# Side-chain swaps in a minibinder for a bacterial nucleotidyltransferase domain

The target was a bacterial nucleotidyltransferase domain-containing protein, of which the sequence studied may represent a single domain.

Target sequence: MYNLVGNGYAKSRGPSGMYQHARNVLAQISESLREEFPAEIVTIRAFGSRVRGDHSGGSDFDVLVVVRKRMIPLEERIIDRFVEYEMSSGISFEPVIKSSESFEQEKRHGTLFYENVMNEGIPV

The site spanned a helical face, where acidic residues (Glu75, Glu76, Asp80, Glu86) lay among hydrophobic ones (Ile72, Ile79, Val83, Met87), and a neighbouring strand running from Ser92 to Lys98. Loops added Asp60, Arg70 and Gly90 to this surface. The starting design, a 65-residue minibinder, lay against it mainly through its first helix, with further contacts from its second.

Starting binder: QELEEEIEEVEALYRALRRMRMMLKRIMKENGKNSEAIRFLIKEIKEPMKFLKFLIKKLLRRLRQ

Computed backbone of the complex, before any changes:
């Protein structure tokens, strides 16, 4: 709806101060997670409506976090790290945690999720 | 100080809801079958999460005055 301009990408608003602020905060989260869990973090990508520019006012920044193996203690610490940065920055993130195996299955099946994340997503 | 304690309490509640939502997503993926009910709960938890985040912002602004 908000992208009503012809074929191809709709008229996009240029990066806003909020978008760039969110990208900077996400970069800090990514660095922090990779520093603490270098053996576990495989990929971190921003995706979704905030990256495409067609979001509603209440939308979170969708973030894919691919880890080698899903483990509850690890996932809790990843969530806590996002919460910490959300509290200090005011940016709202929606982390989606997937194992390498699960993400590879998404690739093999050509799921819409995989295509959206890889085609429209931005590595962080 | 009392305001700081309130902020910490609300943040702890927000964090608990985030962890609960994460756990629901794990259950939905692992089971596959009861997706509709769990998907509904995952969505419904977002509203109190949004409220708590709004409240934290409001309390932080008061603290910084």
């Amino acid at each position: 709806m908000y992208n009503l301009v012809g074929n191809g990408y709709a008229k996009s608003r240029g990066p806003s101060g909020m978008y760039q602020h969110a990208r900077n905060v996400l970069a800090q989260i990514s660095e922090s997670l990779r520093e603490e869990f270098p053996a576990e973090i495989v990929t971190i990508r921003a995706f979704g409506s905030r990256v495409r520019g067609d979001h509603s006012g209440g939308s979170d920044f969708d973030v894919l976090v691919v880890v080698r193996k899903r483990m509850i203690p690890l996932e809790e610490r990843i969530i806590d790290r996002f919460v910490e940065y959300e509290m200090s920055s005011g940016i709202s993130f929606e982390p989606v945690i997937k194992s390498s195996e699960s993400f590879e299955q998404e690739k093999r099946h050509g799921t819409l999720f995989y295509e959206n994340v890889m085609n429209e997503g931005i590595p962080v | 100080q009392e305001l700081e304690e309130e902020i910490e309490e609300v943040e702890a509640l927000y964090r608990a809801l985030r962890r609960m939502r994460m756990m629901l997503k794990r259950i939905m993926k692992e089971n596959g079958k009861n997706s509709e009910a769990i998907r509904f709960l995952i969505k419904e938890i977002k509203e109190p999460m949004k409220f708590l985040k709004f409240l934290i912002k409001k309390l932080l602004r008061r603290l910084r005055q």

All structures and binding outcomes described here were computed, not measured. Each trial made a swap in the binder and compared the result with the reference, meaning the best design up to that point.

## 1. Lys53Leu

Lys53, on the binder's second helix, formed a salt bridge with target Glu86 and a hydrogen bond with target Ser92. With leucine there, the design ranked about the same, and the starting design remained the reference. Leucine rested against both former partners, so nonpolar contact may have compensated for the lost polar bonds.

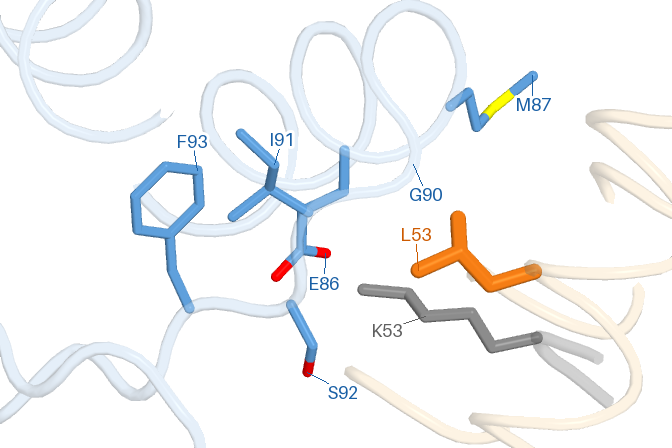
Lys53Leu near Glu86, Gly90 and Ser92, with the old side chain in gray, the new one in orange and target residues in blue. Throughout, dashed lines are the polar contacts of just the one model drawn; the text follows the consensus of the predictions, so the two can differ.

## 2. Arg19Gln

Arg19, on the binder's first helix, lay against target Glu76 and paired with target Asp80. Predicted affinity fell when it became glutamine, and the swap was discarded. The variant could not be placed reliably on the target, so its contacts were unknown, but the loss of a positive charge facing these acidic residues was a plausible cause.

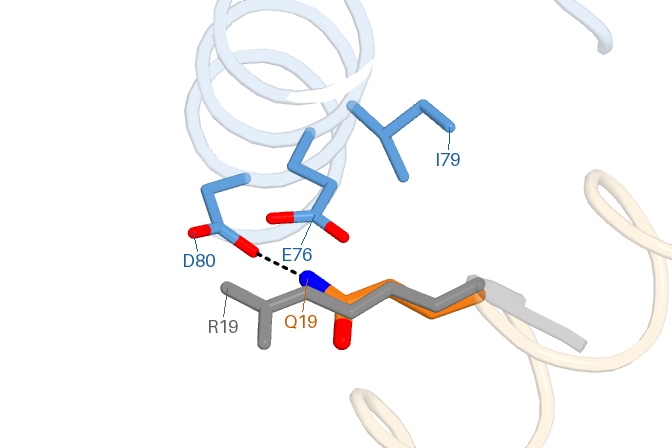
Arg19Gln with target Glu76, Ile79 and Asp80.

## 3. Met22Lys

Met22, also on the first helix, rested on target Glu75 and Ile79. The lysine variant ranked worse, had no dependable binding pose and was dropped. Although acidic residues lay nearby, a charged tip was probably a poor fit for a position that covered the hydrophobic Ile79.

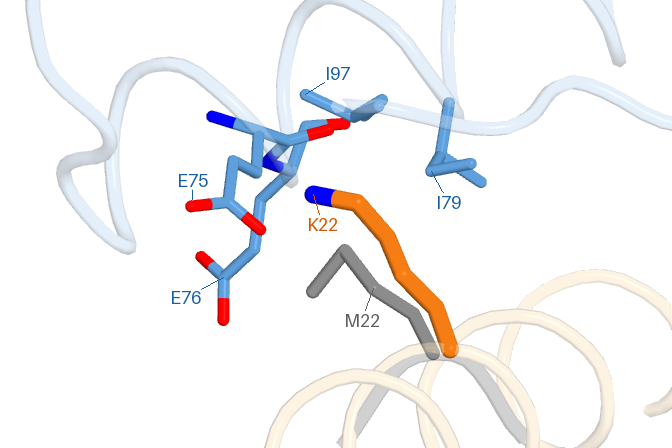
Met22Lys laid onto the earlier design's pose, beside target Glu75, Ile79 and Ile97.

## 4. Ile56Pro

Ile56, on the second helix, touched target Met87. Proline left the modelled interaction essentially unchanged, and the reference stood. The new residue still met Met87, while binder Lys53 gained a hydrogen bond to the backbone of target Gly90 and some first-helix contacts lapsed. Proline usually disturbs a helix, but any such cost was not apparent in the ranking.

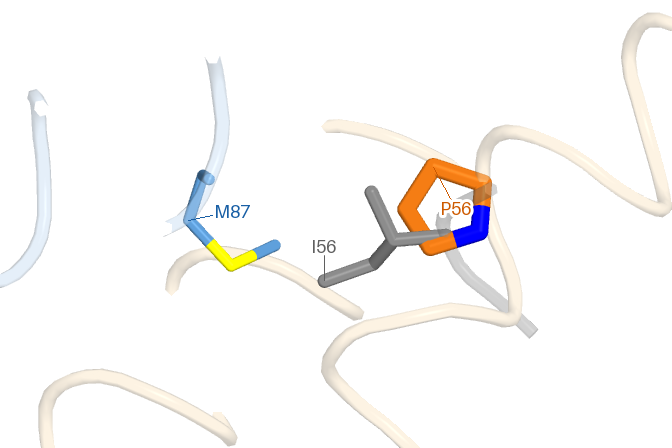
Ile56Pro beside target Met87, with the old binder laid onto the new pose.

## 5. Met22Tyr

Tyrosine replaced the methionine that lay over target Glu75 and Ile79. The modelled interaction became stronger, and this design became the reference. Tyr22 kept both contacts, reached target Ile97 on the strand and hydrogen-bonded to Glu75. It appeared to suit the mixed surface, offering a ring to the isoleucines and a hydroxyl to the carboxylate. Binder Glu30 also gained a salt bridge with target Arg70.

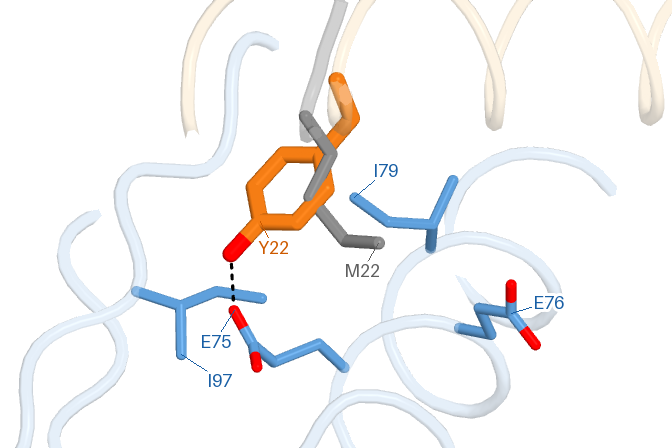
Met22Tyr among target Glu75, Glu76, Ile79 and Ile97.

## 6. Glu30Leu

Glu30, on the first helix, was now paired with target Arg70. Changing it to leucine lowered predicted affinity, so glutamate was retained. Leu30 found no lasting partner, and Arg70 instead hydrogen-bonded to binder Tyr22. That bond apparently did not make up for the lost charge pair at this basic spot on a largely acidic site.

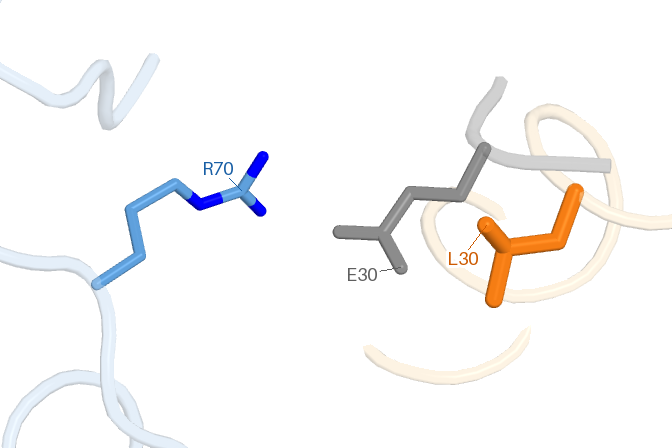
Glu30Leu and target Arg70.

## 7. Glu11Gln

Glu11, early in the first helix, leaned on target Met87. The glutamine variant ranked better and was carried forward with Tyr22. Gln11 made the same contact, so local packing did not explain the gain, although removing a negative charge near an acidic surface may have helped. Elsewhere in the binder, Arg15 exchanged a salt bridge with target Asp80 for contact with target Val83, and Lys53 hydrogen-bonded to the backbone of target Gly90.

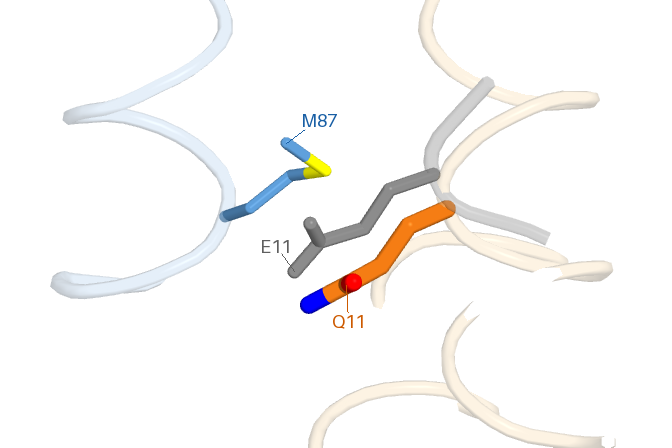
Glu11Gln next to target Met87.

## 8. Arg21Pro

Arg21, within the first helix, formed a salt bridge with Glu94 on the target's strand. Proline made the modelled interaction much weaker and was rejected. Pro21 had no stable contact, and the adjacent binder Tyr22 lost its hold on target Glu75 and Ile97, touching Pro95 instead. The swap probably both removed a useful charge and distorted the helix, effects that this trial could not separate.

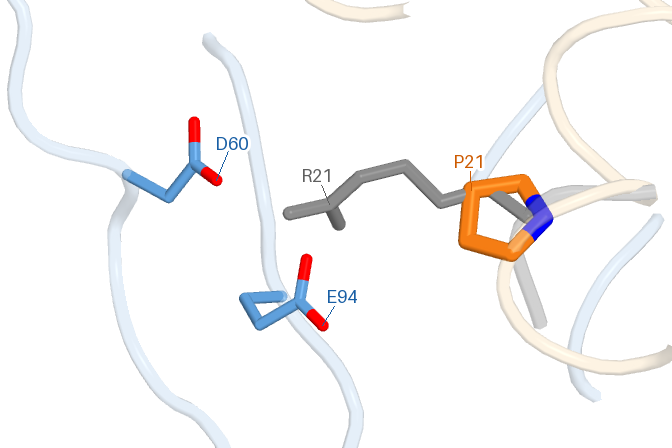
Arg21Pro with target Asp60 and Glu94.

## 9. Lys25Phe

Lys25, one helical turn further along, also paired with target Glu94. With phenylalanine in its place the design ranked worse, leaving the reference unchanged. The ring only grazed Glu94, and it likely offered little to a carboxylate that had previously faced an opposite charge.

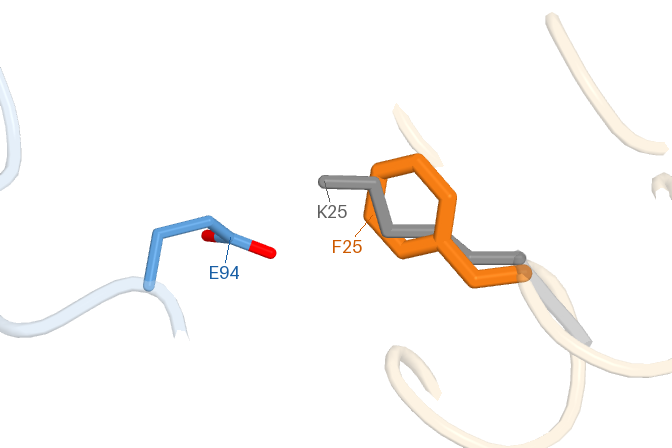
Lys25Phe beside target Glu94.

## 10. Lys25Tyr

The same lysine, with its salt bridge to target Glu94, was changed to tyrosine. Predicted affinity fell sharply, and Lys25 was kept. Tyr25 made no persistent contact despite its hydroxyl. Binder Arg18 picked up a salt bridge with Glu94, but binder Arg26 and Lys53 lost touch with target Ile72 and Gly90, respectively. Together, the two aromatic swaps suggested that position 25 needed a flexible, positively charged side chain.

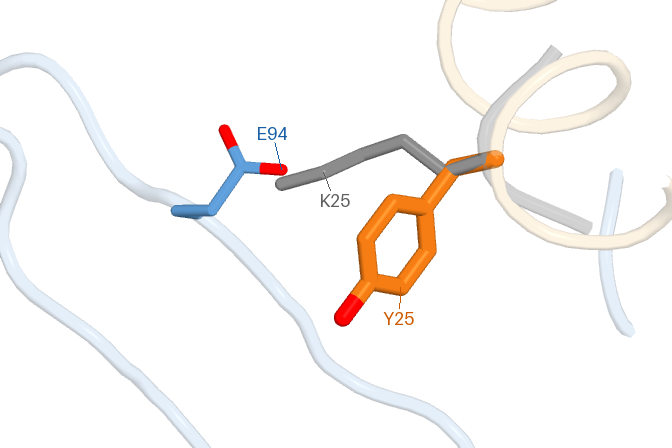
Lys25Tyr beside target Glu94.

## 11. Arg15His

Arg15, on the first helix, rested on target Val83. Histidine made no appreciable difference to the ranking and was not adopted. His15 touched Val83 and hydrogen-bonded to target Asp80. Meanwhile, binder Lys53 left target Gly90 and paired with Glu86, and binder Lys46 lost its salt bridge with target Asp60. These gains and losses may have roughly cancelled.

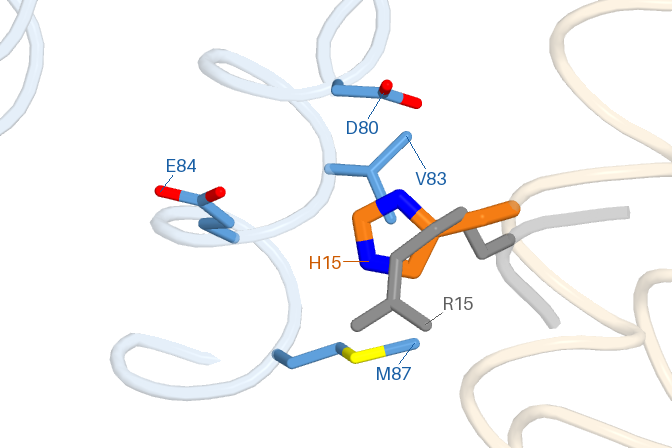
Arg15His among target Asp80, Val83, Glu84 and Met87.

## 12. Tyr22Arg

Arginine replaced Tyr22, which hydrogen-bonded to target Glu75 and covered Ile79 and Ile97. The variant ranked far worse and was set aside. No trustworthy pose emerged from which to read contacts. As with lysine earlier, a long cationic side chain seemed unable to stand in for a largely nonpolar one over this patch.

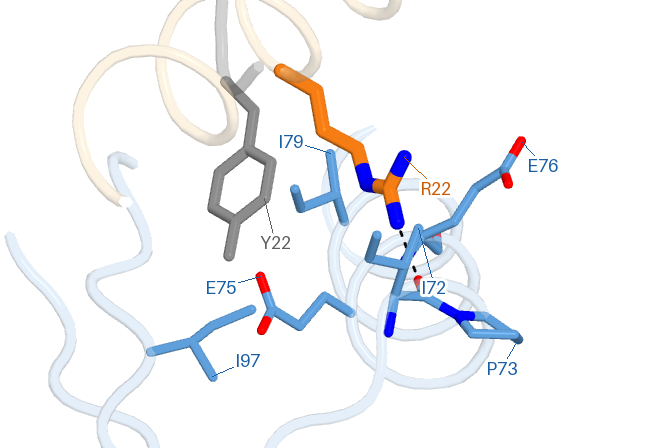
Tyr22Arg with target Ile72, Glu75, Ile79 and Ile97.

## 13. Tyr22Ser

Serine was tried next in place of the tyrosine spanning target Glu75, Ile79 and Ile97. The modelled interaction weakened greatly, and the reference held. The binder's placement became uncertain. Serine kept a hydroxyl, but was presumably too short to deliver it to Glu75 or to cover the isoleucines.

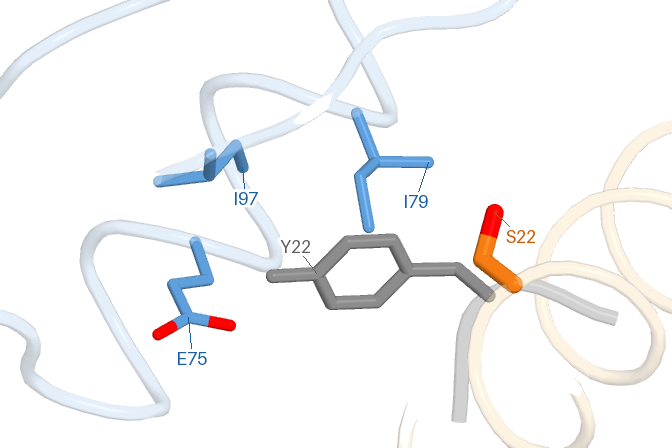
Tyr22Ser with target Glu75, Ile79 and Ile97.

## 14. Tyr22Gln

Glutamine took the place of Tyr22 opposite the same target glutamate and isoleucines. A large fall in predicted affinity followed, and tyrosine stayed. This complex, too, could not be modelled with confidence. Glutamine approaches methionine in size but is polar, so the series pointed to a need for substantial nonpolar surface, which both methionine and tyrosine supplied.

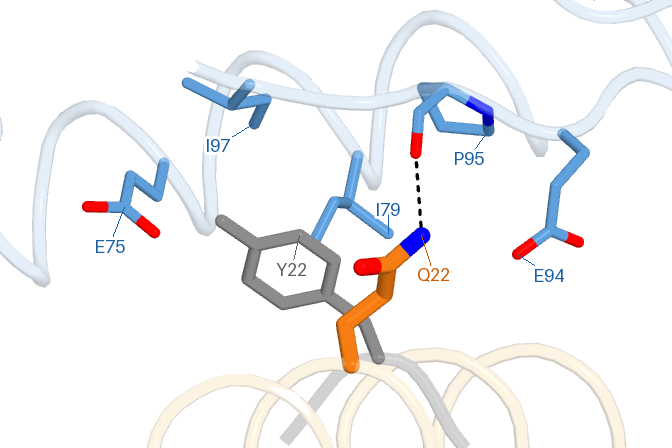
Tyr22Gln near target Glu75, Ile79, Pro95 and Ile97.

## 15. Arg18Lys

Arg18, on the first helix, touched target Val83, formed a salt bridge with Glu86 and hydrogen-bonded to the backbone of Phe93. Predicted affinity rose with lysine, which joined Gln11 and Tyr22 in the new reference. Lys18 preserved these interactions and added packing against target Ile79 and Glu86, so its slimmer end may have fitted better between the target's helix and strand. Binder Met23 also reached target Glu76, and binder Lys53 gained bonds to target Glu86 and the Ile91 backbone.

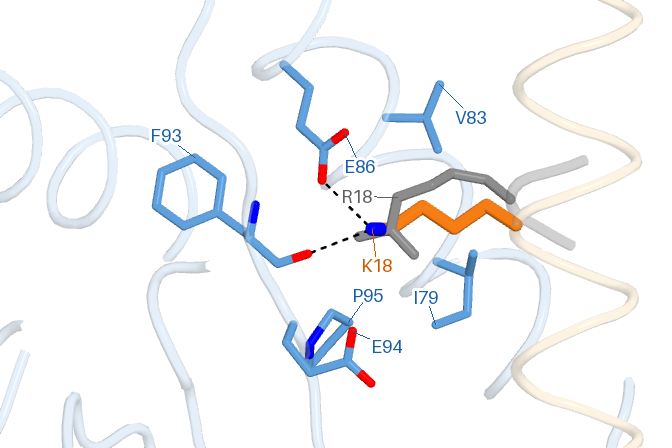
Arg18Lys among target Ile79, Val83, Glu86 and Phe93.

## 16. Met23Tyr

Met23, on the first helix, lay against target Ile72 and Glu76. The tyrosine variant ranked far worse and was not kept. Its ring only brushed target Ile72, Glu75 and Glu76, while binder Tyr14 and Lys18 lost some of their packing on the target's helix. The swap that had helped at position 22 thus did not transfer to its neighbour, perhaps because a rigid ring could not follow the surface as methionine did.

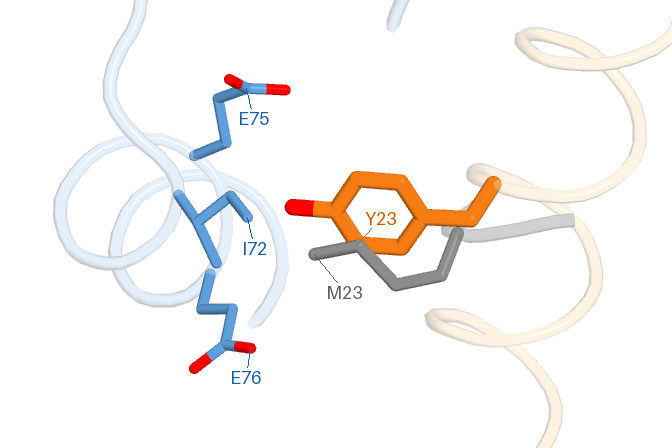
Met23Tyr beside target Ile72, Glu75 and Glu76.

## 17. Ile45Leu

Ile45, on the second helix, had no regular contact with the target. Leucine left predicted affinity about level, and the reference was retained. Leu45 likewise stayed clear of the target, consistent with a conservative change outside the interface.

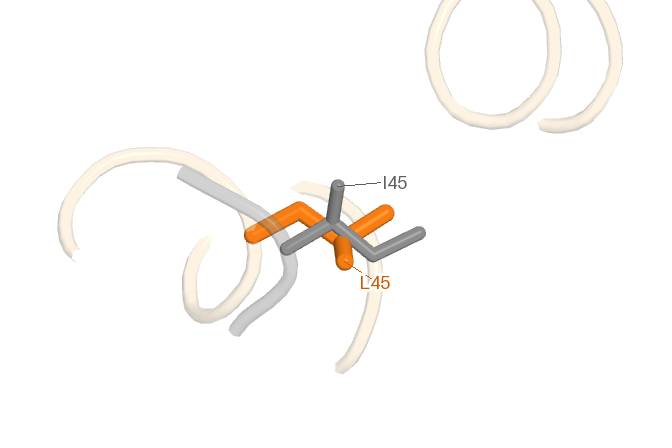
Ile45Leu, with no target residue close enough to be drawn.

## 18. Lys53Leu

Leucine was again placed at position 53, where lysine now paired with target Glu86 and hydrogen-bonded to Ser92 and the Ile91 backbone. This time the modelled interaction grew stronger, and the design became the reference. Leu53 nestled against target Glu86, Gly90 and Ser92, while binder Arg15, Lys18 and Arg19 each shed some packing. The Gly90 contact, absent in the first trial, may have tipped the balance. The swap's value evidently depended on the background, which now included Gln11, Lys18 and Tyr22, though none of these could be singled out as responsible.

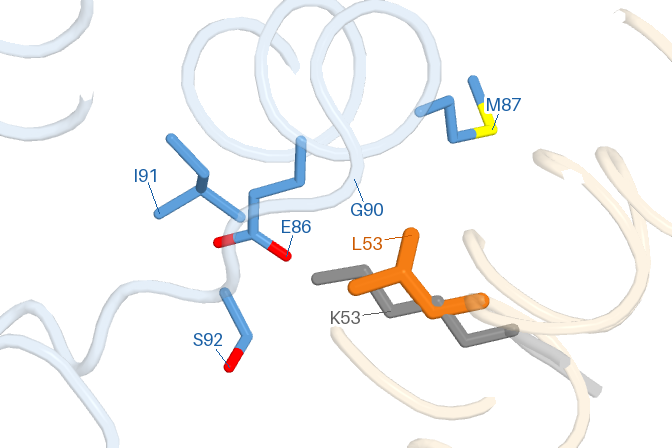
Lys53Leu among target Glu86, Gly90, Ile91 and Ser92.

## 19. Leu60Lys

Binder Leu60, on the second helix, made only glancing contact with target Met87. With lysine the design ranked much as before, and leucine remained. Lys60 skimmed target Met87 and Ser88, suggesting that the position was too peripheral for its chemistry to matter much.

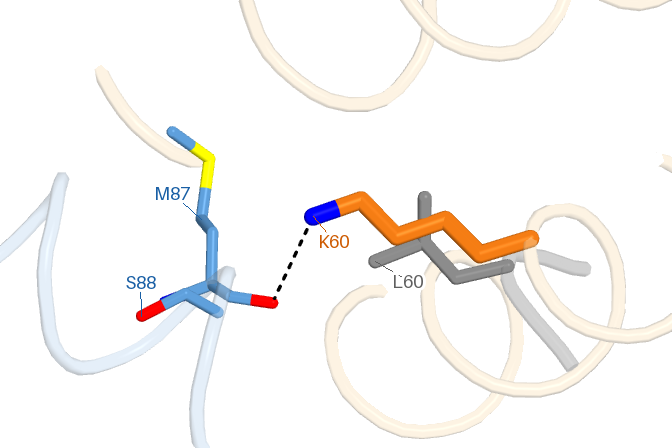
Leu60Lys near target Met87 and Ser88.

## The resulting design

The best design overall was that of trial 18, carrying Glu11Gln + Arg18Lys + Met22Tyr + Lys53Leu. It ranked far better than the starting design, and its interface was predicted with confidence.

Final binder: QELEEEIEEVQALYRALKRMRYMLKRIMKENGKNSEAIRFLIKEIKEPMKFLLFLIKKLLRRLRQ

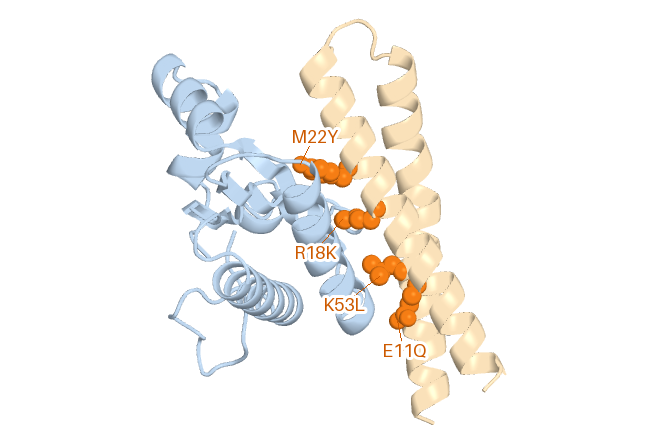
The whole final complex, with the target in pale blue, the binder in pale orange and the side chains that differ from the start as orange spheres.

## What the target wanted from a binder

The predictions favored a first helix that covered the target's hydrophobic residues while pairing with the charges around them. Binder position 22 needed a large, mostly nonpolar side chain, and tyrosine did best by spanning target Ile79 and Ile97 and bonding to Glu75. Flexible methionine was preferred to tyrosine at position 23, over target Ile72. Binder Tyr14 covered target Val83 and Met87, although it was never varied.

Around this core, the predictions favored positive binder residues opposite target acids: Lys18 for Glu86, Arg19 for Asp80, and Arg21 and Lys25 for Glu94. Binder Glu30 suited target Arg70, whereas neutral glutamine was preferred to glutamate at position 11. On the second helix, leucine at position 53 was favored once the first-helix swaps were in place. Positions 15, 45, 56 and 60 tolerated the replacements tried.

The swaps to avoid, according to the predictions, were charged or smaller polar residues at position 22, the aromatic replacements at 23 and 25, proline at 21, and loss of the charge at 19 or 30.